User: The target is an aminoglycoside phosphotransferase domain-containing protein from Streptosporangiales.

Target sequence: MQNIATLRDKAAALLGKHPGGHRWDMYNAAINGFEDNDLAGGRLVHYDLNPGNLKVSADGQVLAVDWSFAGSGAPWIDAVLLVPRLIEAGHSPGSAEQLISQIRSWHAAPPGAVIAALGALWTMFREYKALHGPMNERAFRAQAAMAGRAWIAHRMN

Starting antibody Fv: VH: EVQLVQSGAEVKKPGSSVKVSCKASGYDVTAYYINWVRQAPGQGLEWMGEIKFKNGKTFYAQKFQGRVTITADKSTSTAYMELSSLRSEDTAVYYCARSFYILGRPTPFGYWGQGTTVTVSS VL: DIQMTQSPSSLSASVGDRVTITCRISENIGNSLAWYQQKPGKAPKLLIYAANNLRDGVPSRFSGSGSGTDFTLTISSLQPEDFATYYCQHYRSYPFTFGQGTKLEIK

The two are predicted to dock like this:
Amino acid sequence: MQNIATLRDKAAALLGKHPGGHRWDMYNAAINGFEDNDLAGGRLVHYDLNPGNLKVSADGQVLAVDWSFAGSGAPWIDAVLLVPRLIEAGHSPGSAEQLISQIRSWHAAPPGAVIAALGALWTMFREYKALHGPMNERAFRAQAAMAGRAWIAHRMN
Amino acid sequence: EVQLVQSGAEVKKPGSSVKVSCKASGYDVTAYYINWVRQAPGQGLEWMGEIKFKNGKTFYAQKFQGRVTITADKSTSTAYMELSSLRSEDTAVYYCARSFYILGRPTPFGYWGQGTTVTVSS
Amino acid sequence: DIQMTQSPSSLSASVGDRVTITCRISENIGNSLAWYQQKPGKAPKLLIYAANNLRDGVPSRFSGSGSGTDFTLTISSLQPEDFATYYCQHYRSYPFTFGQGTKLEIK
């Protein structure tokens, strides 16, 4: 199960291994303004939507699978976390957000600083895995981290 | 290479003030906090307070409230700790140390200055 | 304020020994505990954070364990360079207090 405690642990590990420099300072700055309850909520949240966790049935219905990281959280989280996946697919950060903004739950999202903090946590998890995780996943994780960094930079200015 | 370089040793008389500087380099200071910790001769470590570099917000240990002032100058990447109404018991090595927060929880101190010896004697 | 008690206050051991230092805390702090090593005339050096996470560059003979109120620093095979004073610190809430220290002397 992937949850806030897991994200915090990997962020701490990553930033502990990389004490300074533009990338690492950007991550730290993004999470500094985070409020304790910003992610709280009663909605079932997947936290890990990606093409590998989506199945399309013969009649065109889309089914989310692999709820290993699911937990309770705010209703807007899964919509917001689709943004870096669209960036991976080739969209600019602005274009990706414009597309995702058509999803109703996006409009329940809090101020941009909270979105940037969540984006940084999502990105740092993948960067940790790209640098220190299983060798066979590192390229995939690095591509996700690159998309996440582009998103954080967009959100922070 | 993260570095915290402190000002030199000081000898002070009781009742006076001391201001110790801590110059940070190798990182973006506005993303982090500076803590001040002191150590009297032969004694343990004592946390005095912290400052958020970005906005100057402070929190002081109650023992030092009213006597300690911690400030930060973003333009020079330098934090300062000033202790007033000095007594002989304030003789110590004063350290600055860097920390940060993750999701509202603080981190321990990964990087320390070299220390500044302050001697208070009559 | 959260009170912290280290045990023992000092100890002597030989090179190659297994050494254990404990830190007891007056209330549950989860895993918000760090261990530091300090040599004479030097600033403290962070060894372990979040109770059991070894900082990069720290030898693997150092390990941390525990949660809540009881924590342990272990040196599995003592080396001559491990002569130092060791401090625990909690960072659960203000103030971020340190234990009184454990002086480790090598025989």
């Amino acid at each position: 199960m992937q949850n806030i405690a897991t994200l915090r642990d990997k962020a701490a590990a990553l930033l502990g291994k990389h004490p300074g420099g533009h990338r690492w300072d950007m991550y730290n700055a993004a999470i500094n303004g985070f409020e304790d309850n910003d992610l709280a909520g009663g909605r079932l949240v997947h936290y890990d939507l990606n093409p590998g966790n989506l199945k399309v049935s013969a009649d065109g219905q889309v089914l989310a699978v692999d709820w290993s990281f699911a937990g309770s959280g705010a209703p807007w989280i899964d919509a917001v976390l689709l943004v870096p996946r669209l960036i991976e697919a080739g969209h600019s950060p602005g274009s990706a957000e414009q597309l995702i903004s058509q999803i109703r739950s996006w409009h329940a999202a809090p101020p941009g600083a909270v979105i940037a903090a969540l984006g940084a946590l999502w990105t740092m998890f993948r960067e940790y895995k790209a640098l220190h995780g299983p060798m066979n996943e590192r390229a995939f994780r690095a591509q996700a981290a690159m998309a996440g960094r582009a998103w954080i930079a967009h959100r922070m200015n | 290479e993260v570095q915290l370089v402190q000002s030199g040793a000081e000898v002070k008389k009781p009742g006076s003030s001391v201001k110790v500087s801590c110059k940070a380099s190798g990182y973006d200071v506005t993303a982090y906090y500076i803590n001040w910790v002191r150590q009297a001769p032969g004694q343990g470590l004592e946390w005095m307070g912290e400052i958020k570099f970005k906005n100057g917000k402070t929190f002081y240990a109650q023992k030092f409230q009213g006597r300690v002032t911690i400030t930060a100058d973003k333009s020079t990447s330098t934090a300062y700790m000033e202790l007033s109404s000095l007594r002989s018991e304030d003789t110590a090595v004063y350290y600055c140390a860097r920390s940060f927060y993750i999701l509202g929880r603080p981190t321990p101190f990964g990087y320390w200055g070299q220390g500044t010896t302050v001697t208070v004697s009559s | 304020d959260i009170q912290m008690t280290q045990s023992p206050s000092s100890l002597s051991a030989s090179v190659g020994d297994r050494v254990t230092i404990t830190c007891r805390i007056s209330e549950n702090i989860g895993n918000s505990l760090a261990w530091y090593q300090q040599k004479p005339g030097k600033a403290p050096k962070l060894l372990i954070y979040a109770a059991n996470n070894l900082r990069d560059g720290v030898p693997s003979r150092f390990s941390g364990s525990g949660s809540g109120t009881d924590f342990t620093l272990t040196i599995s095979s003592l080396q001559p360079e491990d002569f130092a004073t060791y401090y625990c610190q909690h960072y659960r809430s203000y103030p971020f207090t340190f234990g009184q220290g454990t002086k480790l002397e090598i025989k």

Model: All structures and binding effects discussed here are computed, not measured.

User: Numbering runs sequentially along each chain, with H: and L: marking the antibody's heavy and light chains and no prefix for the target. Would the H:G26Q mutant bind more weakly than the starting design, or more strongly?

Model: More weakly, the prediction says. The mutation replaces a flexible glycine in CDR-H1 with a polar side chain. Neither version can be placed reliably on the target, so no contact explains the difference. The starting design remains the current lead.

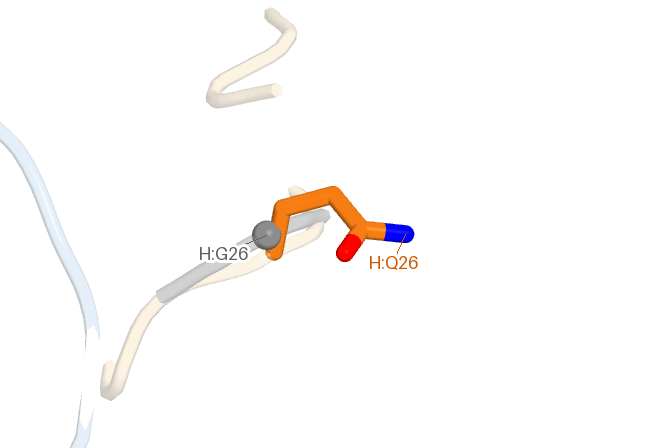
H:G26Q has its old side chain in gray and its new one in orange, with no target residue (blue in close-ups) near enough to draw. Only one of the repeated predictions is pictured each time, with dashes for its possible hydrogen bonds; some don't hold up in repeat predictions, and the text doesn't count them.

User: What happens to binding with H:G26Q, H:I102P, H:Y111T and L:D56H together?

Model: It is predicted to deteriorate. The mutations span CDR-H1, CDR-H3 and CDR-L2, and the binding mode is still uncertain, so none can be singled out. All are dropped.

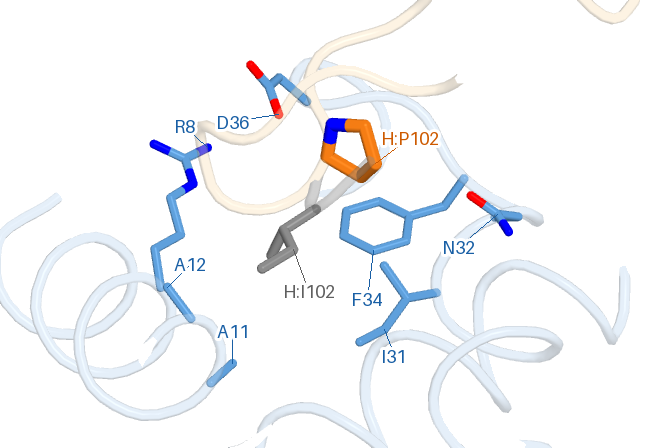
H:I102P is shown with target residues including R8, A11, A12 and I31.

User: Do H:K52N and L:Y94S push affinity up or down?

Model: Up, in the prediction, and a credible binding mode emerges. H:N52 in CDR-H2 hydrogen-bonds to target N32, a natural pairing because amides both donate and accept hydrogen bonds. L:S94 in CDR-L3 makes no consistent contact. That points toward H:K52N, but the two effects cannot be separated. This mutant becomes the current lead.

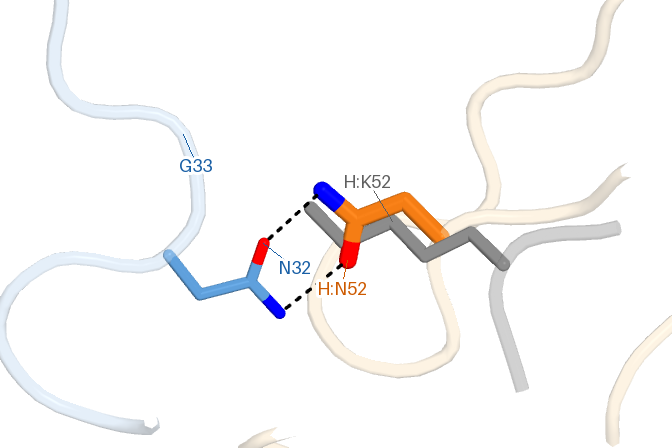
H:K52N is shown beside target N32 and G33.

User: How would you describe the impact of H:Y27H, H:D28R, H:Y32Q and H:I102V?

Model: Strongly negative, as modelled. In the current lead, H:Y27 grazes target D25, the H:D28 backbone bonds to it, and H:Y32 bonds to D25 and N28. In CDR-H3, H:I102 rests against A11, A12 and L15. The mutant has no reliable placement, perhaps because polar and nonpolar patches are disturbed together.

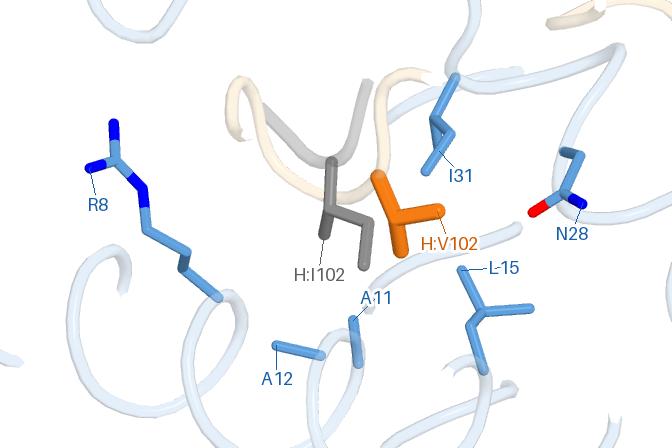
H:I102V is overlaid on the earlier pose, near target A11, A12, L15 and I31.

User: How does H:D28M affect recognition of the target?

Model: Predicted recognition improves. This CDR-H1 position keeps its backbone hydrogen bond and packing with target D25, while methionine also reaches M26 and A29. The gain plausibly comes from that nonpolar contact and from removing a negative charge beside D25. H:D28M is carried forward.

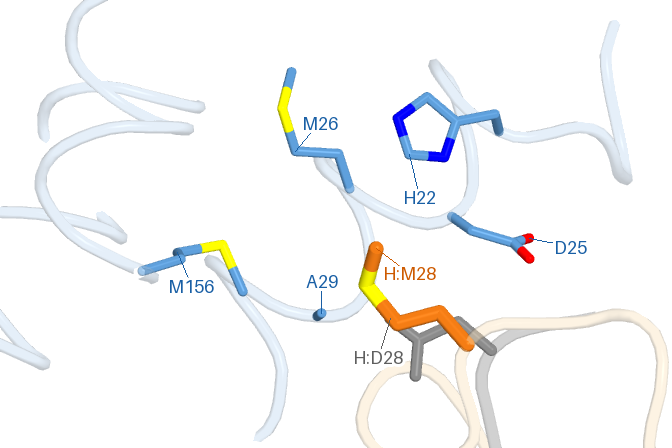
H:D28M is shown with target H22, D25, M26 and A29.

User: Does the H:F100N mutant outperform the current lead at binding?

Model: Yes, it is predicted to. Phenylalanine at this CDR-H3 position merely lies against target N28, whereas asparagine hydrogen-bonds to it. A small polar partner seems to suit that amide better than an aromatic ring. H:F100N joins the current lead.

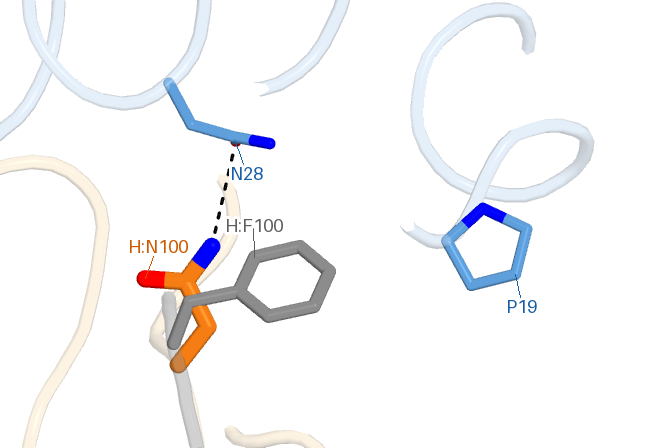
H:F100N is shown with target P19 and N28.

User: Would a mutant with H:A31Y, H:Y32R, H:I102V and H:L103E bind more weakly or more strongly?

Model: Far more weakly, by prediction, with no dependable binding mode. In the current lead, H:A31 fits against target D25, N28 and A29, and H:Y32 bonds to D25 and the P19 backbone. H:I102 touches A12 and L15, while H:L103 bonds through its backbone to R8 and nestles among A11, A12, I31 and L121. Crowding at H:A31 or a charge in that largely nonpolar patch could each be costly. The set is dropped.

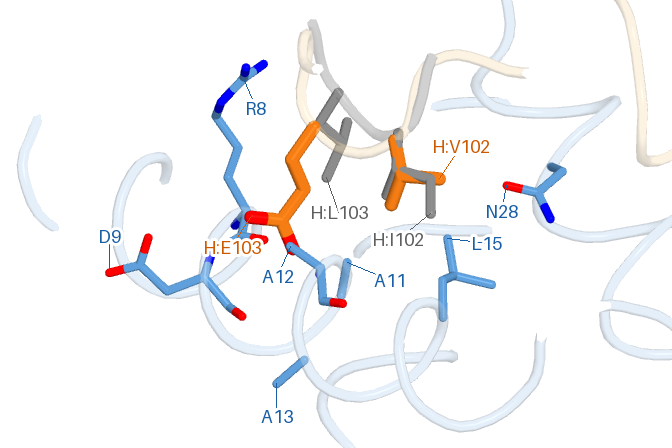
H:L103E and H:I102V are overlaid on the earlier pose, near target R8, A11, A12 and L15.

User: What happens to binding when the antibody carries H:T30H?

Model: Computed binding deteriorates. This CDR-H1 residue bonds to target N32 through its backbone, which histidine preserves. Farther off, H:R105 gains a salt bridge with D9, but H:L103 loses contact with A11 and A12. The cost may be indirect, since the local contact does not explain it. Threonine stays.

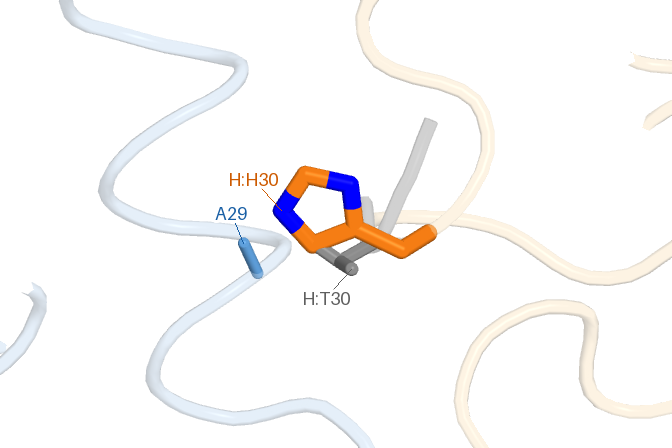
H:T30H is shown beside target A29.

User: Does H:N100Q move affinity up or down?

Model: Down, as predicted. Glutamine carries the same amide on a side chain one carbon longer, yet only brushes target N28 instead of bonding to it. H:K54 gains a bond to the A30 backbone, but H:I102 loses contact with A12, and H:L103 with L121. Length appears to matter alongside polarity, and asparagine is kept.

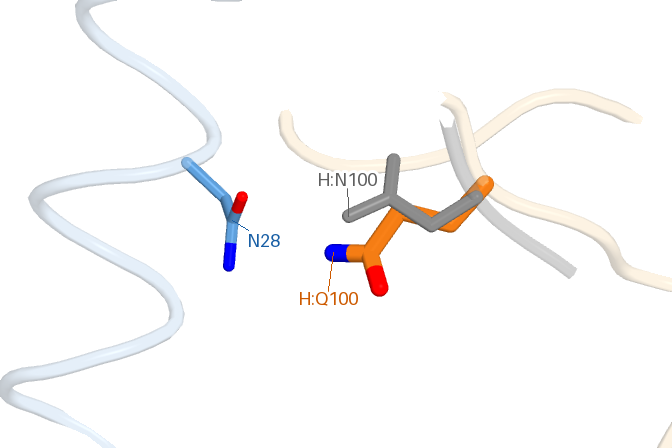
H:N100Q is shown beside target N28.

User: What is the impact of H:N52L on binding?

Model: Negative, according to the prediction. Leucine is close to asparagine in size, but its side chain cannot hydrogen-bond and scarcely meets target N32. The antibody shifts: H:T30 and H:K54 lose their bonds to N32, and H:M28 leaves M26. New bonds from H:A31 to N32 and H:Y32 to N28, plus H:V2 touching P19, apparently fail to compensate. H:N52 stays.

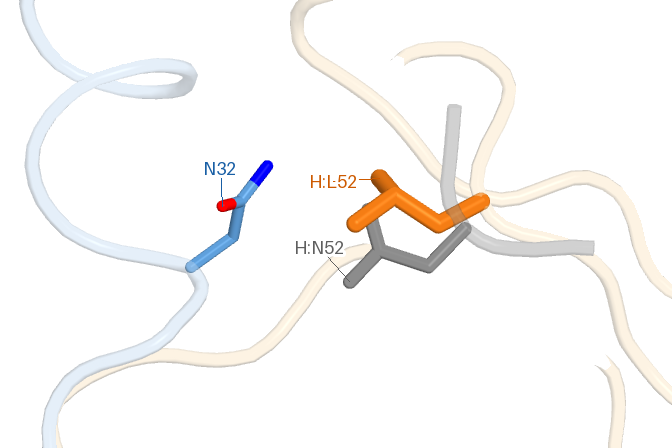
H:N52L is shown beside target N32.

User: What does H:K54R do to recognition?

Model: Modelled recognition suffers greatly. Lysine in CDR-H2 bonds to the backbone of target A29 and N32. Arginine keeps the N32 bond and packing but misses A29, and the H:L103 backbone loses its bond to R8. The broader charged group may fit less well in this setting, though the contacts only partly explain so large a drop. The current lead is unchanged.

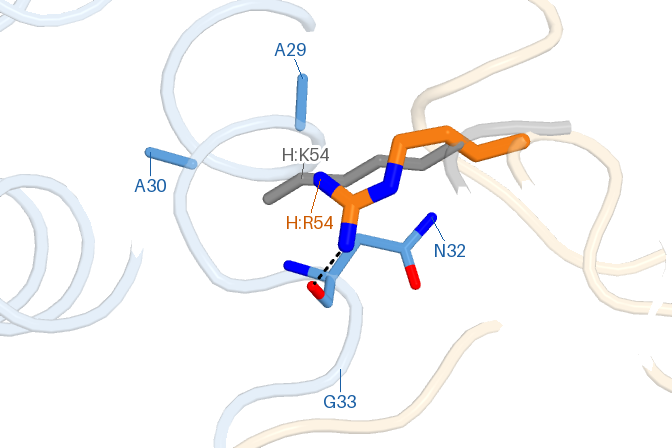
H:K54R is shown with target A29, A30, N32 and G33.

User: Does the H:M28D mutant outperform the current lead?

Model: No, it is expected to underperform. Restoring aspartate keeps the contacts with target D25 but gives up M26 and A29. The antibody shifts, with H:Y32 gaining a bond to N28 and H:R98 to P19, while H:K54 and H:L103 lose their hydrogen bonds. This supports the idea that an acid is poorly suited beside D25, and methionine stays.

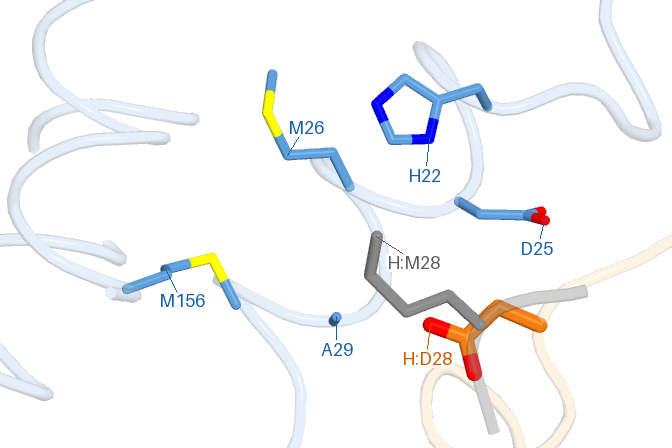
H:M28D is shown with target H22, D25, M26 and A29.

User: Would combining H:M28L, H:A31V, H:K54R and H:N100F weaken binding or strengthen it?

Model: Weaken it sharply, the prediction says, leaving no trustworthy placement. In the current lead, all these positions engage the target stretch from D25 to N32. H:K54R is unfavorable alone, and H:N100F removes the amide that bonds to N28. Branched side chains replacing H:M28 and H:A31 might also fit poorly against the helix, but their share is unknown. The mutant is set aside.

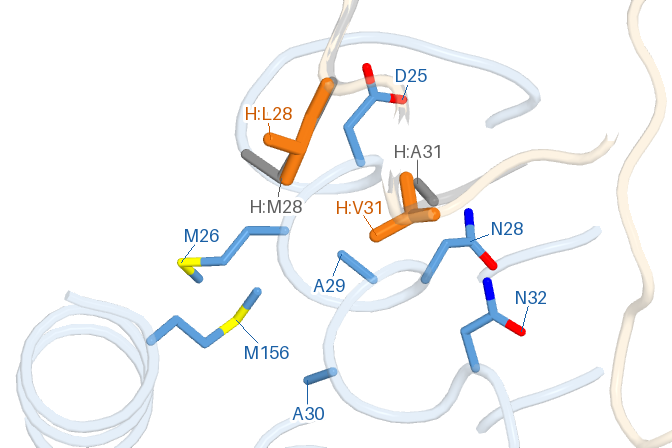
H:A31V and H:M28L are overlaid on the earlier pose, near target D25, M26, N28 and A29.

User: What happens with H:T30Y, H:Y32N, H:N100Y and H:R105T?

Model: Predicted binding deteriorates severely, and the binding mode becomes uncertain. In the current lead, H:T30 bonds to target N32 through its backbone, and H:R105 only skims A12. The likelier losses are H:Y32, which bonds to D25 and P19, and H:N100, which bonds to N28, though this mutant isolates neither. Nothing is kept.

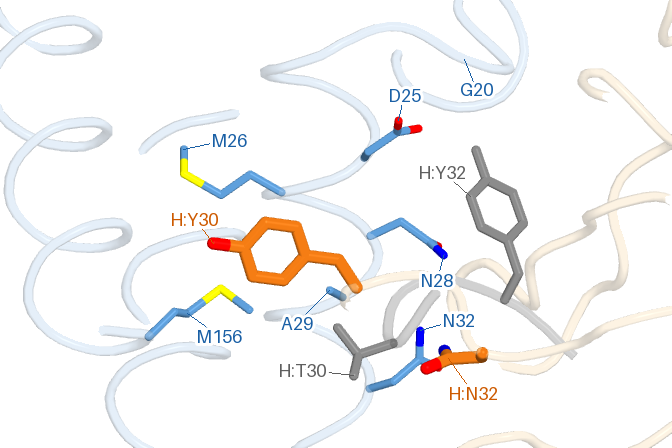
H:Y32N and H:T30Y are shown with target D25, N28, A29 and N32.

User: Does H:M28F push affinity up or down?

Model: Down, as computed. Phenylalanine retains the backbone bond and packing with target D25 but loses M26 and A29. Being nonpolar is apparently not enough: flexible methionine may follow the helix surface where a rigid ring cannot. H:M28 stays.

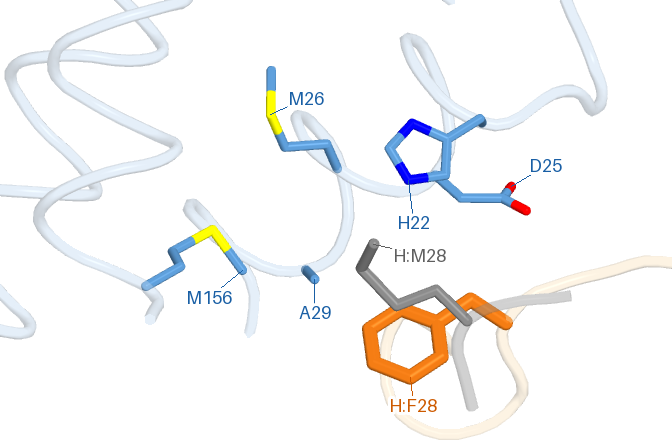
H:M28F is shown with target H22, D25, M26 and A29.

User: How would you describe the impact of H:M28Y with H:I102Q?

Model: Very negative in the prediction, with no clear placement on the target. Tyrosine puts a ring where methionine lies along target D25, M26 and A29, while glutamine puts a polar group where isoleucine meets nonpolar A12 and L15. Either could contribute, and both are dropped.

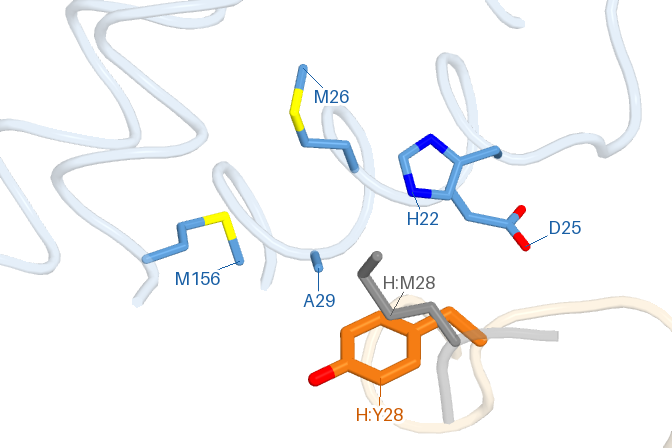
H:M28Y is shown with target H22, D25, M26 and A29.

User: How do H:K54R, H:Y101R, H:G110Y and H:Y111F affect recognition?

Model: Recognition is predicted to improve. The three CDR-H3 positions make no lasting target contact beforehand. Now H:Y110 bonds to the backbone of target G16 and lies against G16 and P19, H:F111 also meets P19, and H:R101 grazes I31. H:R54 keeps the A29 backbone bond and touches N32 without bonding to it.

Elsewhere, H:Y32 gains a bond to N28 and H:R98 to the P19 backbone, while H:M28 loses M26 and H:L103 loses its R8 bond and A11 contact. The added surface around G16 and P19 may outweigh an arginine that is unfavorable alone, but no single mutation can take the credit. All four are carried forward.

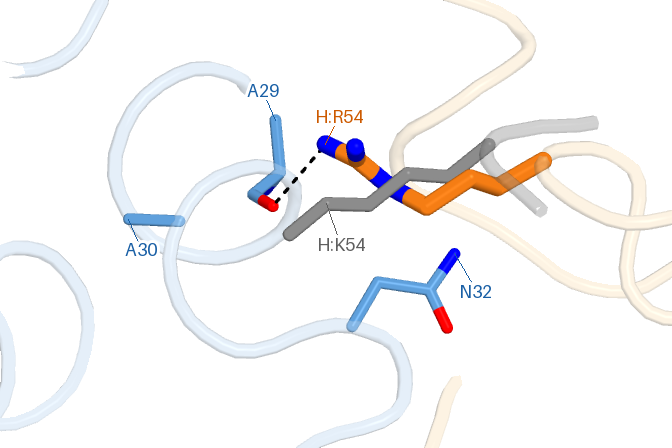
H:K54R is shown with target A29, A30 and N32.

User: Which design is best overall?

Model: That last mutant, which carries H:D28M, H:K52N, H:K54R, H:F100N, H:Y101R, H:G110Y, H:Y111F and L:Y94S. Its predicted binding is far better than the starting design's, with moderate confidence in the interface.

Final sequence: VH: EVQLVQSGAEVKKPGSSVKVSCKASGYMVTAYYINWVRQAPGQGLEWMGEINFRNGKTFYAQKFQGRVTITADKSTSTAYMELSSLRSEDTAVYYCARSNRILGRPTPFYFWGQGTTVTVSS VL: DIQMTQSPSSLSASVGDRVTITCRISENIGNSLAWYQQKPGKAPKLLIYAANNLRDGVPSRFSGSGSGTDFTLTISSLQPEDFATYYCQHYRSSPFTFGQGTKLEIK

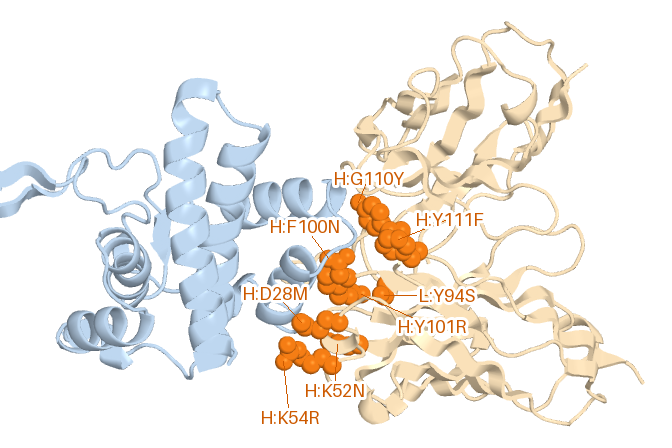
The final complex shows the target in pale blue, the antibody in pale orange and the side chains that differ from the start as orange spheres.

User: What does this target want from a binder?

Model: The predictions favor a heavy-chain interface centred on hydrogen bonds to target D25, N28 and N32. Short amides suit H:N52 and H:N100, supported by the tyrosine H:Y32, the small H:A31 and backbone bonds from H:M28 and H:T30. Flexible methionine is the best residue tried at H:28, although its M26 and A29 contacts do not persist in the final design. At H:54, a basic side chain that reaches the A29 backbone seems preferred.

Nonpolar packing surrounds this centre. Aliphatic H:I102 covers A11, A12, L15 and I31, and H:L103 meets R8, F34, D36 and L121, while H:R105 forms a salt bridge with D9 despite lying near the positive R8. Aromatic H:Y110 and H:F111 cover the G16 and P19 patch, helped by H:R98 and the framework residue L:Y49.

The predictions disfavor an acid or ring at H:28, histidine at H:30, leucine at H:52, a longer or aromatic side chain at H:100, and H:K54R alone. Replacing H:Y32 or making H:I102 or H:L103 polar also looks risky, though that evidence comes only from combined mutations.